Student: What surface does this nanobody cover on its target, the Bacteroidota Activator of Hsp90 ATPase homologue 1/2-like C-terminal domain-containing protein?

The target is: MTNNIGLTKDAGWQFGVRKTLPMKLETLWETFFSDRGLPYWNEGIDEDFSTFKEYSHIRTKWRHKDFTEDANLQIRFIPSKNKDKTTISFHVDKLKNESQREVAGKYWSKVIEDLKLLLET

The starting nanobody is: QVQLQESGGGLVQPGGSLRLSCAASGFTSVLYRMSWVRQAPGEGREWVSTIGLITGKIYYADSVKGRFTIARDNVKNTLYLLMDSLKSDDTAVYYCARQFIPNEDYEYWGQGTQVTVSS

Here is the predicted structure of the unmutated complex.
Amino acid sequence: MTNNIGLTKDAGWQFGVRKTLPMKLETLWETFFSDRGLPYWNEGIDEDFSTFKEYSHIRTKWRHKDFTEDANLQIRFIPSKNKDKTTISFHVDKLKNESQREVAGKYWSKVIEDLKLLLET
Amino acid sequence: QVQLQESGGGLVQPGGSLRLSCAASGFTSVLYRMSWVRQAPGEGREWVSTIGLITGKIYYADSVKGRFTIARDNVKNTLYLLMDSLKSDDTAVYYCARQFIPNEDYEYWGQGTQVTVSS
Repeated sequence: MTNNIGLTKDAGWQFGVRKTLPMKLETLWETFFSDRGLPYWNEGIDEDFSTFKEYSHIRTKWRHKDFTEDANLQIRFIPSKNKDKTTISFHVDKLKNESQREVAGKYWSKVIEDLKLLLET
Repeated sequence: QVQLQESGGGLVQPGGSLRLSCAASGFTSVLYRMSWVRQAPGEGREWVSTIGLITGKIYYADSVKGRFTIARDNVKNTLYLLMDSLKSDDTAVYYCARQFIPNEDYEYWGQGTQVTVSS
């Protein structure tokens, strides 16, 4: 018994990272969901999405190789008002402890940086 | 325009093998599952096998487990069905079909390829 009410309410059992890229929504979405983009993000993904909104967001289960249980993942695409830029956002929750939050944080931060490099070429 | 074209069917004896191919063109997204579905004379369509394009997760109908293998070549955008240990009740027209992941209905179908298993 290691948790209490405060830990389950206040814990950093979730993580988010986002990046704004100089491209239109459709370009970023279509590249992300193409054979070119797929290898950067698809490991550990449950392809039976619990939520799908085309050109907006998905929600699904995700499990890092070091985890014994699934976490929740949301990937969201947010166009700027001028539509010349788009923010991609990764949010993970249902992480069991701070160690898993750190693992997930490093993992998805690397994914977003690798995707940035792909898109700039 | 999405197009699916099956090939590789034919006449084989029981216990034989065939490899079916489905050439896919006109789409670049990975938001799909690809399936083999078959239809015997006078019967409804029967799902055979599915592969998801995001993770490569594979599913088989119980009637074909251990005998059939589904595979995808993403460079050629081609779906395969390797059929071993064929039986007479595998005789059917085999269709390749595509399903958008959020929907459960098949959006596109090929024209089919005939497999006949006959002694």

Tutor: It covers a hydrophobic patch of target residues F33, L38, W41, F49 and F52, beside acidic loop residues D35, E47 and D48. Numbering is sequential along each chain. All structures and outcomes here are computed, not measured.

Student: Binder P102, in CDR3, rests against target F52. Is P102→L likely to reinforce the interaction?

Tutor: No, it is predicted to undermine it severely. The nanobody shifts, and its leucine only grazes target D48. Binder Y32 picks up contacts, but binder V30 loses its backbone hydrogen bond to target F33. This pose apparently cannot accommodate the leucine.

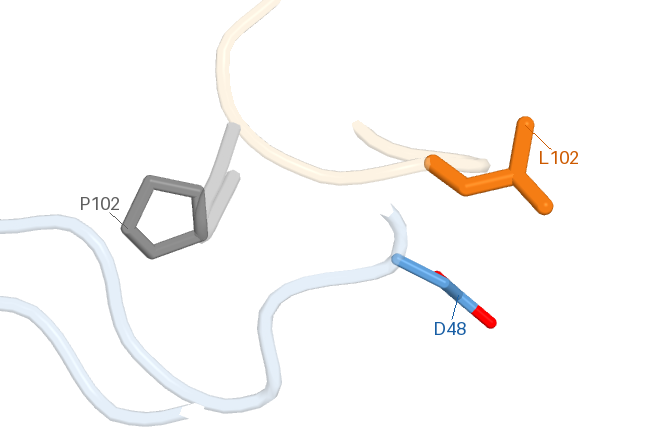
P102→L near target D48, with the old binder laid onto the new pose, the old side chain gray, the new orange and the target blue. Throughout, dashed lines are the polar contacts of just the one model drawn; the text goes by what most predictions agree on, which may be fewer bonds.

Student: Binder L31, in CDR1, touches target F33, F49 and F52. Should I expect L31→I to boost binding?

Tutor: No, expect a steep decline. Isoleucine touches the same rings, so the contacts don't explain it. Branching nearer the backbone may fit less comfortably.

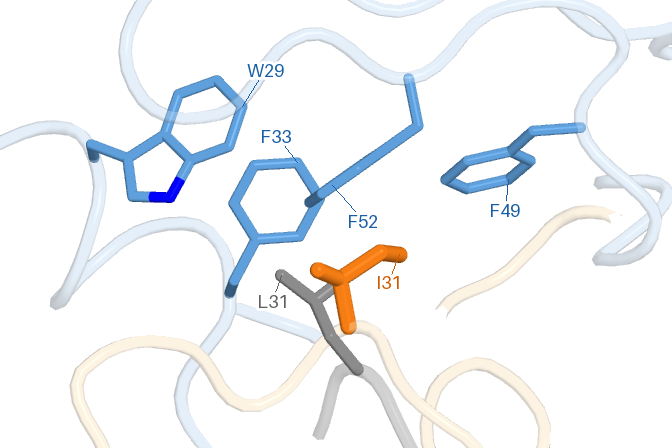
L31→I among target W29, F33, F49 and F52.

Student: Binder R33, in CDR1, forms a salt bridge with target D48. Before I order R33→Q, does it hurt binding?

Tutor: Yes, predicted binding suffers badly, and the candidate has no reliable placement. Glutamine is polar but neutral, so the missing charge is a likely cause.

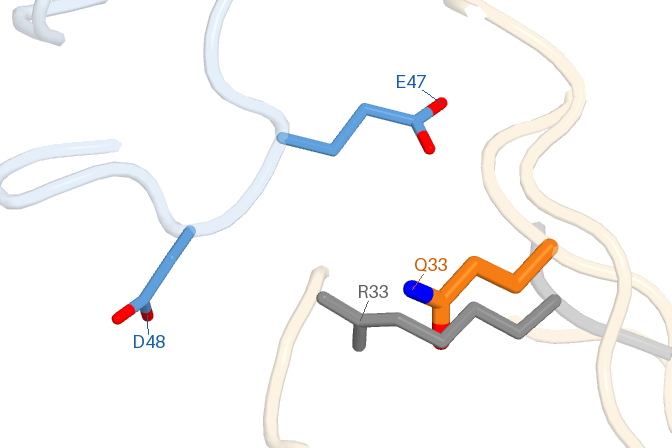
R33→Q beside target E47 and D48.

Student: In the binder's CDR2, G52 grazes target E47 and Y59 grazes target D48. Could G52→S/Y59→K weaken the interaction?

Tutor: Unlikely; the pair is predicted to strengthen it, and this becomes the baseline. Binder S52 hydrogen-bonds to target E47, which also gains a salt bridge from binder R33, although binder I54 loses some contacts. K59 has no steady partner but may suit the acidic surroundings. Neither edit can be credited alone.

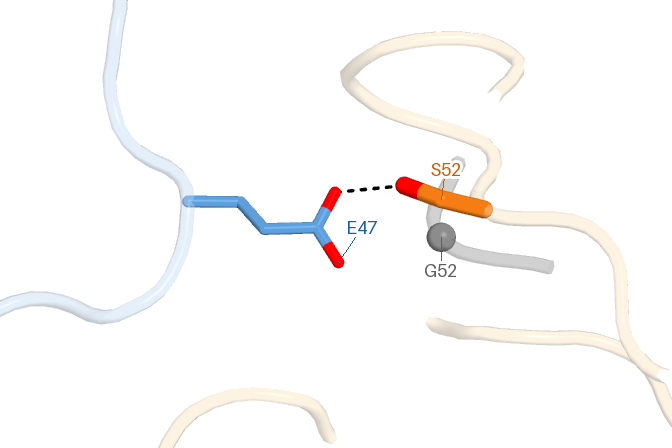
G52→S beside target E47.

Student: Binder T55, in CDR2, lies against target E47 and hydrogen-bonds to it. How does T55→I affect recognition?

Tutor: Modelled recognition suffers. Isoleucine keeps the packing but has no hydroxyl to offer the carboxylate, which suggests that the hydrogen bond matters.

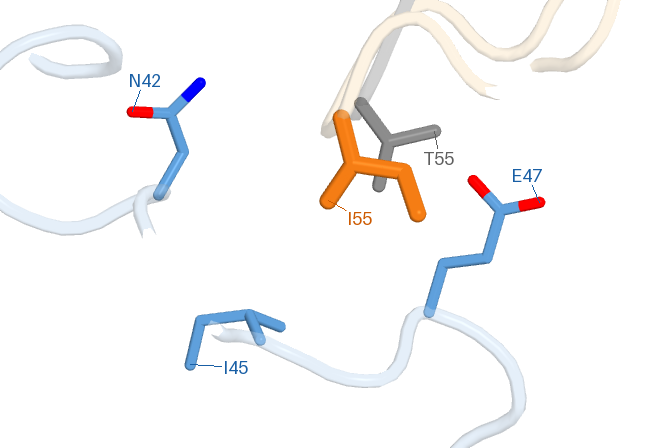
T55→I with target N42, I45 and E47.

Student: In CDR3, binder I101 brushes target E47, while P102 meets target F52. Is I101→H/P102→L likely to reinforce the interaction?

Tutor: No, it is predicted to be greatly undermined. No trustworthy pose emerges, so there are no new contacts to interpret, and the blame cannot be divided between the edits.

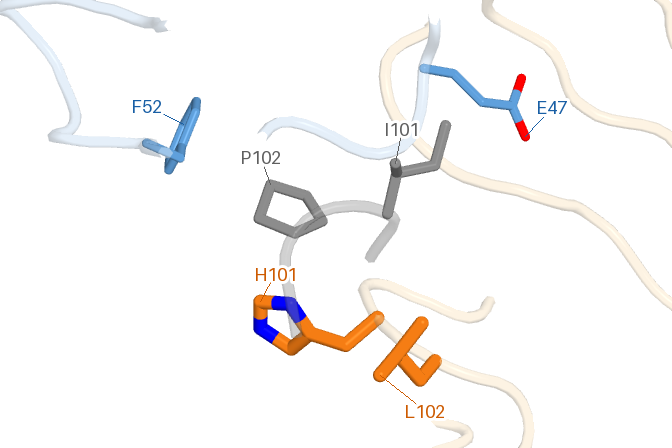
I101→H/P102→L laid onto the baseline pose, with target E47 and F52.

Student: Binder S29, in CDR1, only just reaches target F33. Should I expect a boost from S29→F?

Tutor: No, expect a large decline, with the nanobody's position left uncertain. An aromatic ring can suit a hydrophobic patch, but there may be no room for one at this point in the loop.

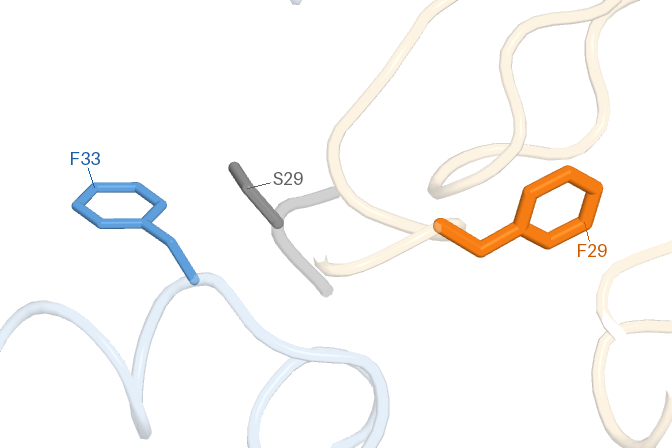
S29→F laid onto the baseline pose, near target F33.

Student: Binder I54, in CDR2, touches target W41 and E47, and its backbone bonds to N42. Binder F100, in CDR3, leans on target F52. Before I order I54→R/F100→Y, does it hurt binding?

Tutor: Yes, predicted binding suffers. R54 spreads across target L38, W41, N42 and F49, hydrogen-bonding to N42 and the backbone of D46 and E47. Y100 keeps target F52 and bonds to E54. However, binder S52 loses its bond to target E47. That loss, or the cost of burying polar groups, may outweigh the additions, and either edit could be responsible.

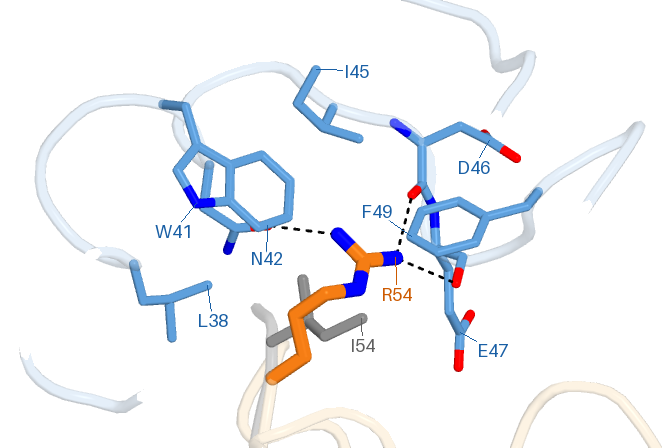
I54→R with target L38, W41, N42, D46, E47 and F49.

Student: Binder V30, in CDR1, nestles against target F33, S34, D35 and L38, with a backbone-to-backbone hydrogen bond to F33. Could V30→N weaken the interaction?

Tutor: Yes, it is predicted to weaken it greatly, leaving no dependable pose. Asparagine's amide probably gives up water here without finding suitable partners, whereas valine pays little for burial.

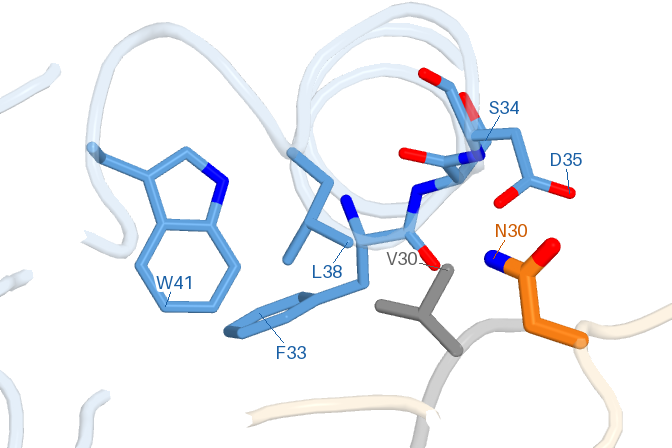
V30→N laid onto the baseline pose, with target F33, S34, D35, L38 and W41.

Student: Binder E107, in CDR3, has no lasting contact with the target. Can you help me understand the effect of E107→D on recognition?

Tutor: Predicted recognition improves, and the edit joins the baseline. Aspartate has no steady target contact either, and binder framework residue R72 loses its salt bridge to target D35, so the contacts don't explain the gain. The shorter side chain might influence how CDR3 sits.

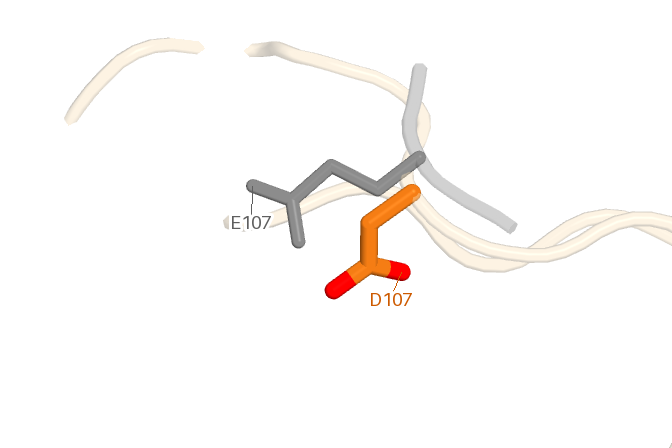
E107→D, with no target residue close enough to draw.

Student: Binder S29 skims target F33, and binder T55 bonds to target E47. Is S29→A/T55→N likely to reinforce the interaction?

Tutor: No, it is expected to undermine it. A29 lightly touches target F33 and S34, and binder T28 gains a backbone bond to target D35. N55 leaves target E47 and bonds to the backbone of I45. Losing the E47 bond is a plausible cause, as with T55→I, though the alanine may contribute.

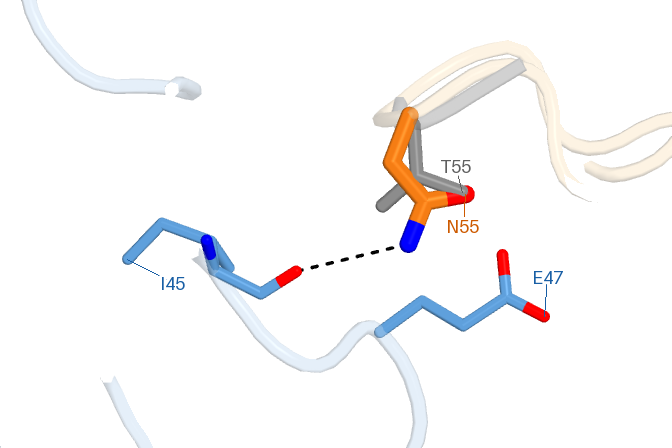
T55→N with target I45 and E47.

Student: Binder R33 now forms salt bridges with both target E47 and D48. Should I expect R33→I to boost binding?

Tutor: No, expect a sharp decline. The candidate finds no convincing placement, presumably because a short hydrophobic side chain offers nothing to those carboxylates.

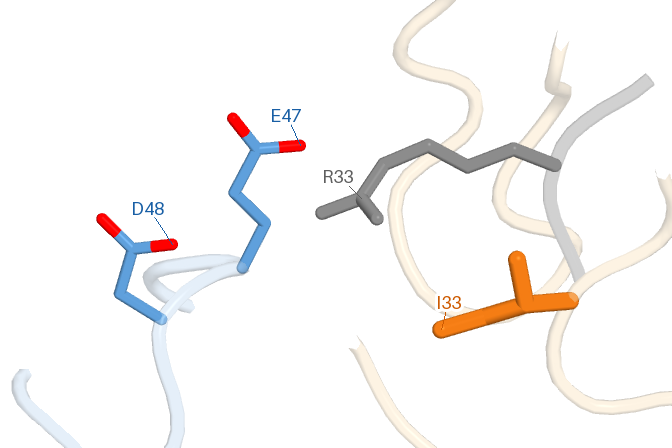
R33→I beside target E47 and D48.

Student: Again, binder S29 grazes target F33 and binder T55 bonds to target E47. Before I order S29→V/T55→R, does it hurt binding?

Tutor: Yes, modelled binding suffers heavily, and the pose is unresolved. Both edits add bulk, so either could crowd the interface. Placing a positive charge near an acidic loop is evidently no guarantee.

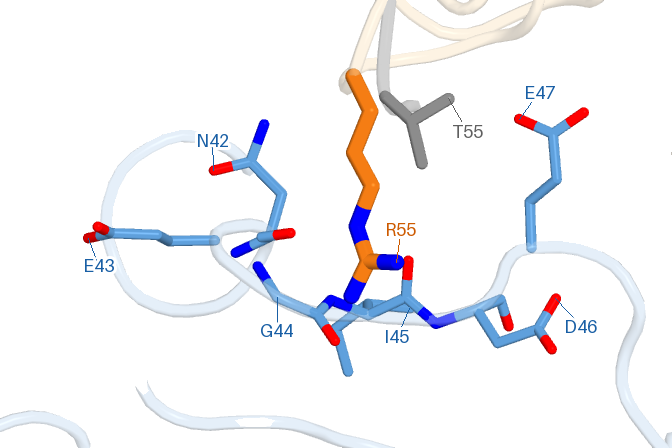
T55→R laid onto the baseline pose, along target N42 through E47.

Student: Could R33→G, removing the binder side chain that pairs with target E47 and D48, weaken the interaction?

Tutor: Yes, a large weakening is predicted. Glycine makes no stable contact, the nanobody shifts, and its V30 loses the backbone bond to target F33. Glutamine, isoleucine and glycine differ widely, but all lack arginine's charge and reach, which probably help anchor the pose.

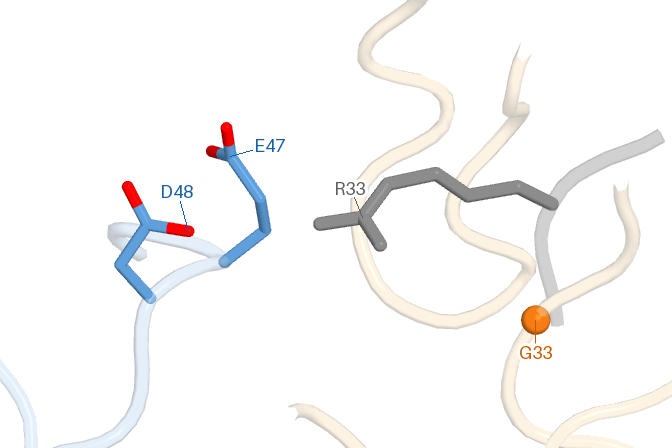
R33→G beside target E47 and D48.

Student: Binder P102 still rests on target F52. How does P102→L affect recognition on the current baseline?

Tutor: Predicted recognition improves, and this becomes the baseline. Leucine lies across target D48, F49 and F52. Binder I101 moves from target E47 to F49, while in the framework R72 regains its salt bridge to target D35 and N74 also touches that residue.

The same edit is strongly disfavored in the starting design, which lacks G52→S/Y59→K/E107→D. Those edits may steady the pose or the loop enough for leucine to cover more of the patch, though which ones matter is unresolved.

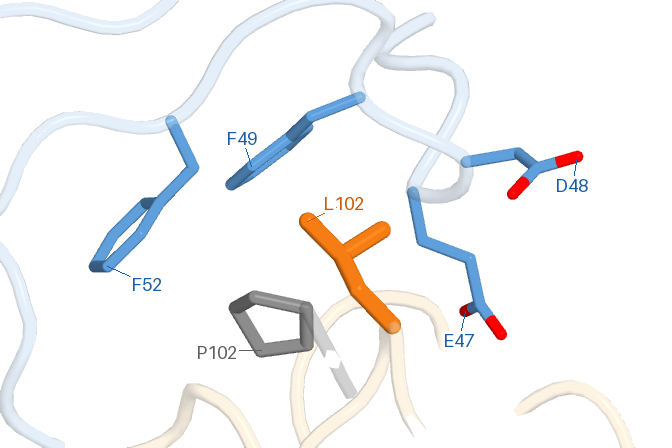
P102→L with target E47, D48, F49 and F52.

Student: Binder V30 contacts target F33, S34, D35 and L38. Is V30→I likely to reinforce the interaction?

Tutor: No, predicted binding stays about the same, so the baseline keeps valine. Isoleucine preserves those contacts and the backbone bond, and also reaches target W41. The site seems to tolerate a slightly larger hydrophobic side chain without rewarding it.

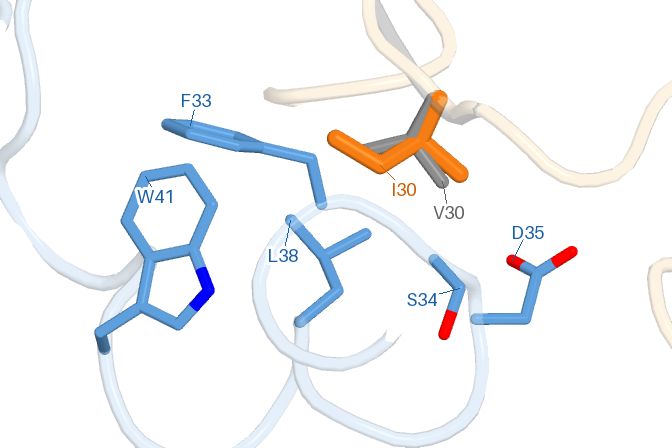
V30→I with target F33, S34, D35, L38 and W41.

Student: Binder L102 covers target D48, F49 and F52. Should I expect L102→G to boost binding?

Tutor: No, expect a decline. Glycine keeps no steady hold on the target and may also loosen CDR3, which supports the idea that leucine's packing is useful in this setting.

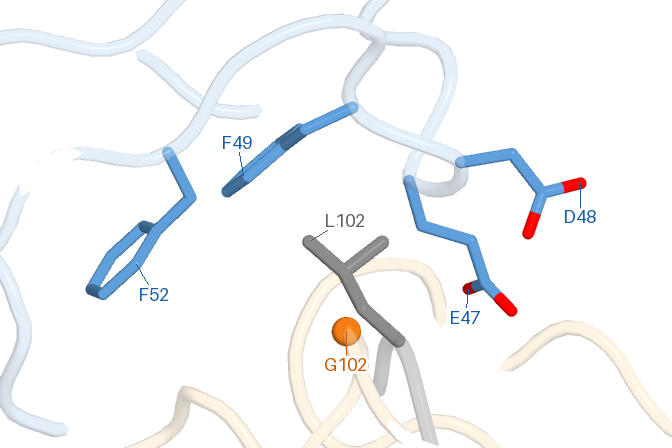
L102→G with target E47, D48, F49 and F52.

Student: Which candidate comes out best overall?

Tutor: The one carrying G52→S/Y59→K/P102→L/E107→D. It is predicted to bind far better than the start, with a confidently modelled interface.

Its sequence is: QVQLQESGGGLVQPGGSLRLSCAASGFTSVLYRMSWVRQAPGEGREWVSTISLITGKIKYADSVKGRFTIARDNVKNTLYLLMDSLKSDDTAVYYCARQFILNEDYDYWGQGTQVTVSS

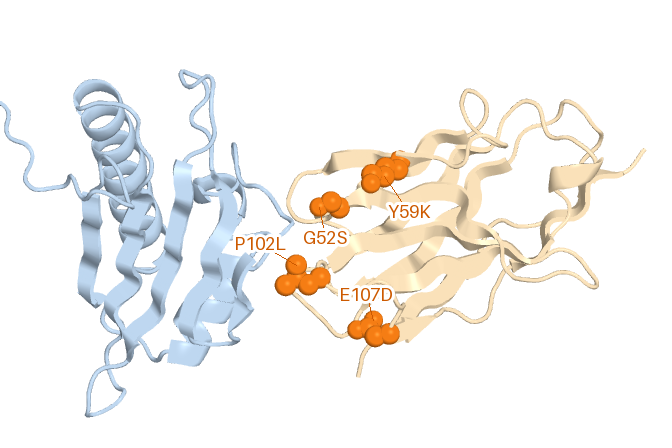
The whole final complex, with the target pale blue, the binder pale orange and side chains that differ from the start as orange spheres.

Student: So what does this target want from a binder?

Tutor: Over the target's aromatic patch, the predictions favor well-fitted hydrophobic side chains: valine or isoleucine at binder position 30, leucine at 31, and F100, I101 and L102 in CDR3. L102 is favored only with the other retained edits present, which include K59 and D107 despite their lack of steady contacts.

At the target's acidic loop, they favor binder R33 for charge and the small hydroxyl-bearing S52 and T55, all converging on target E47. The binder's backbone adds hydrogen bonds from V30 to target F33 and from I54 to target N42, while binder R72 pairs with target D35.

On the binder, they argue against removing R33's charge, putting a polar amide at 30, isoleucine at 31 or a bulky ring at 29, replacing T55's hydroxyl, or stripping the side chain from 102. Extra contacts alone do not ensure better predicted binding, especially when they cost a hydrogen bond to the side chain of target E47.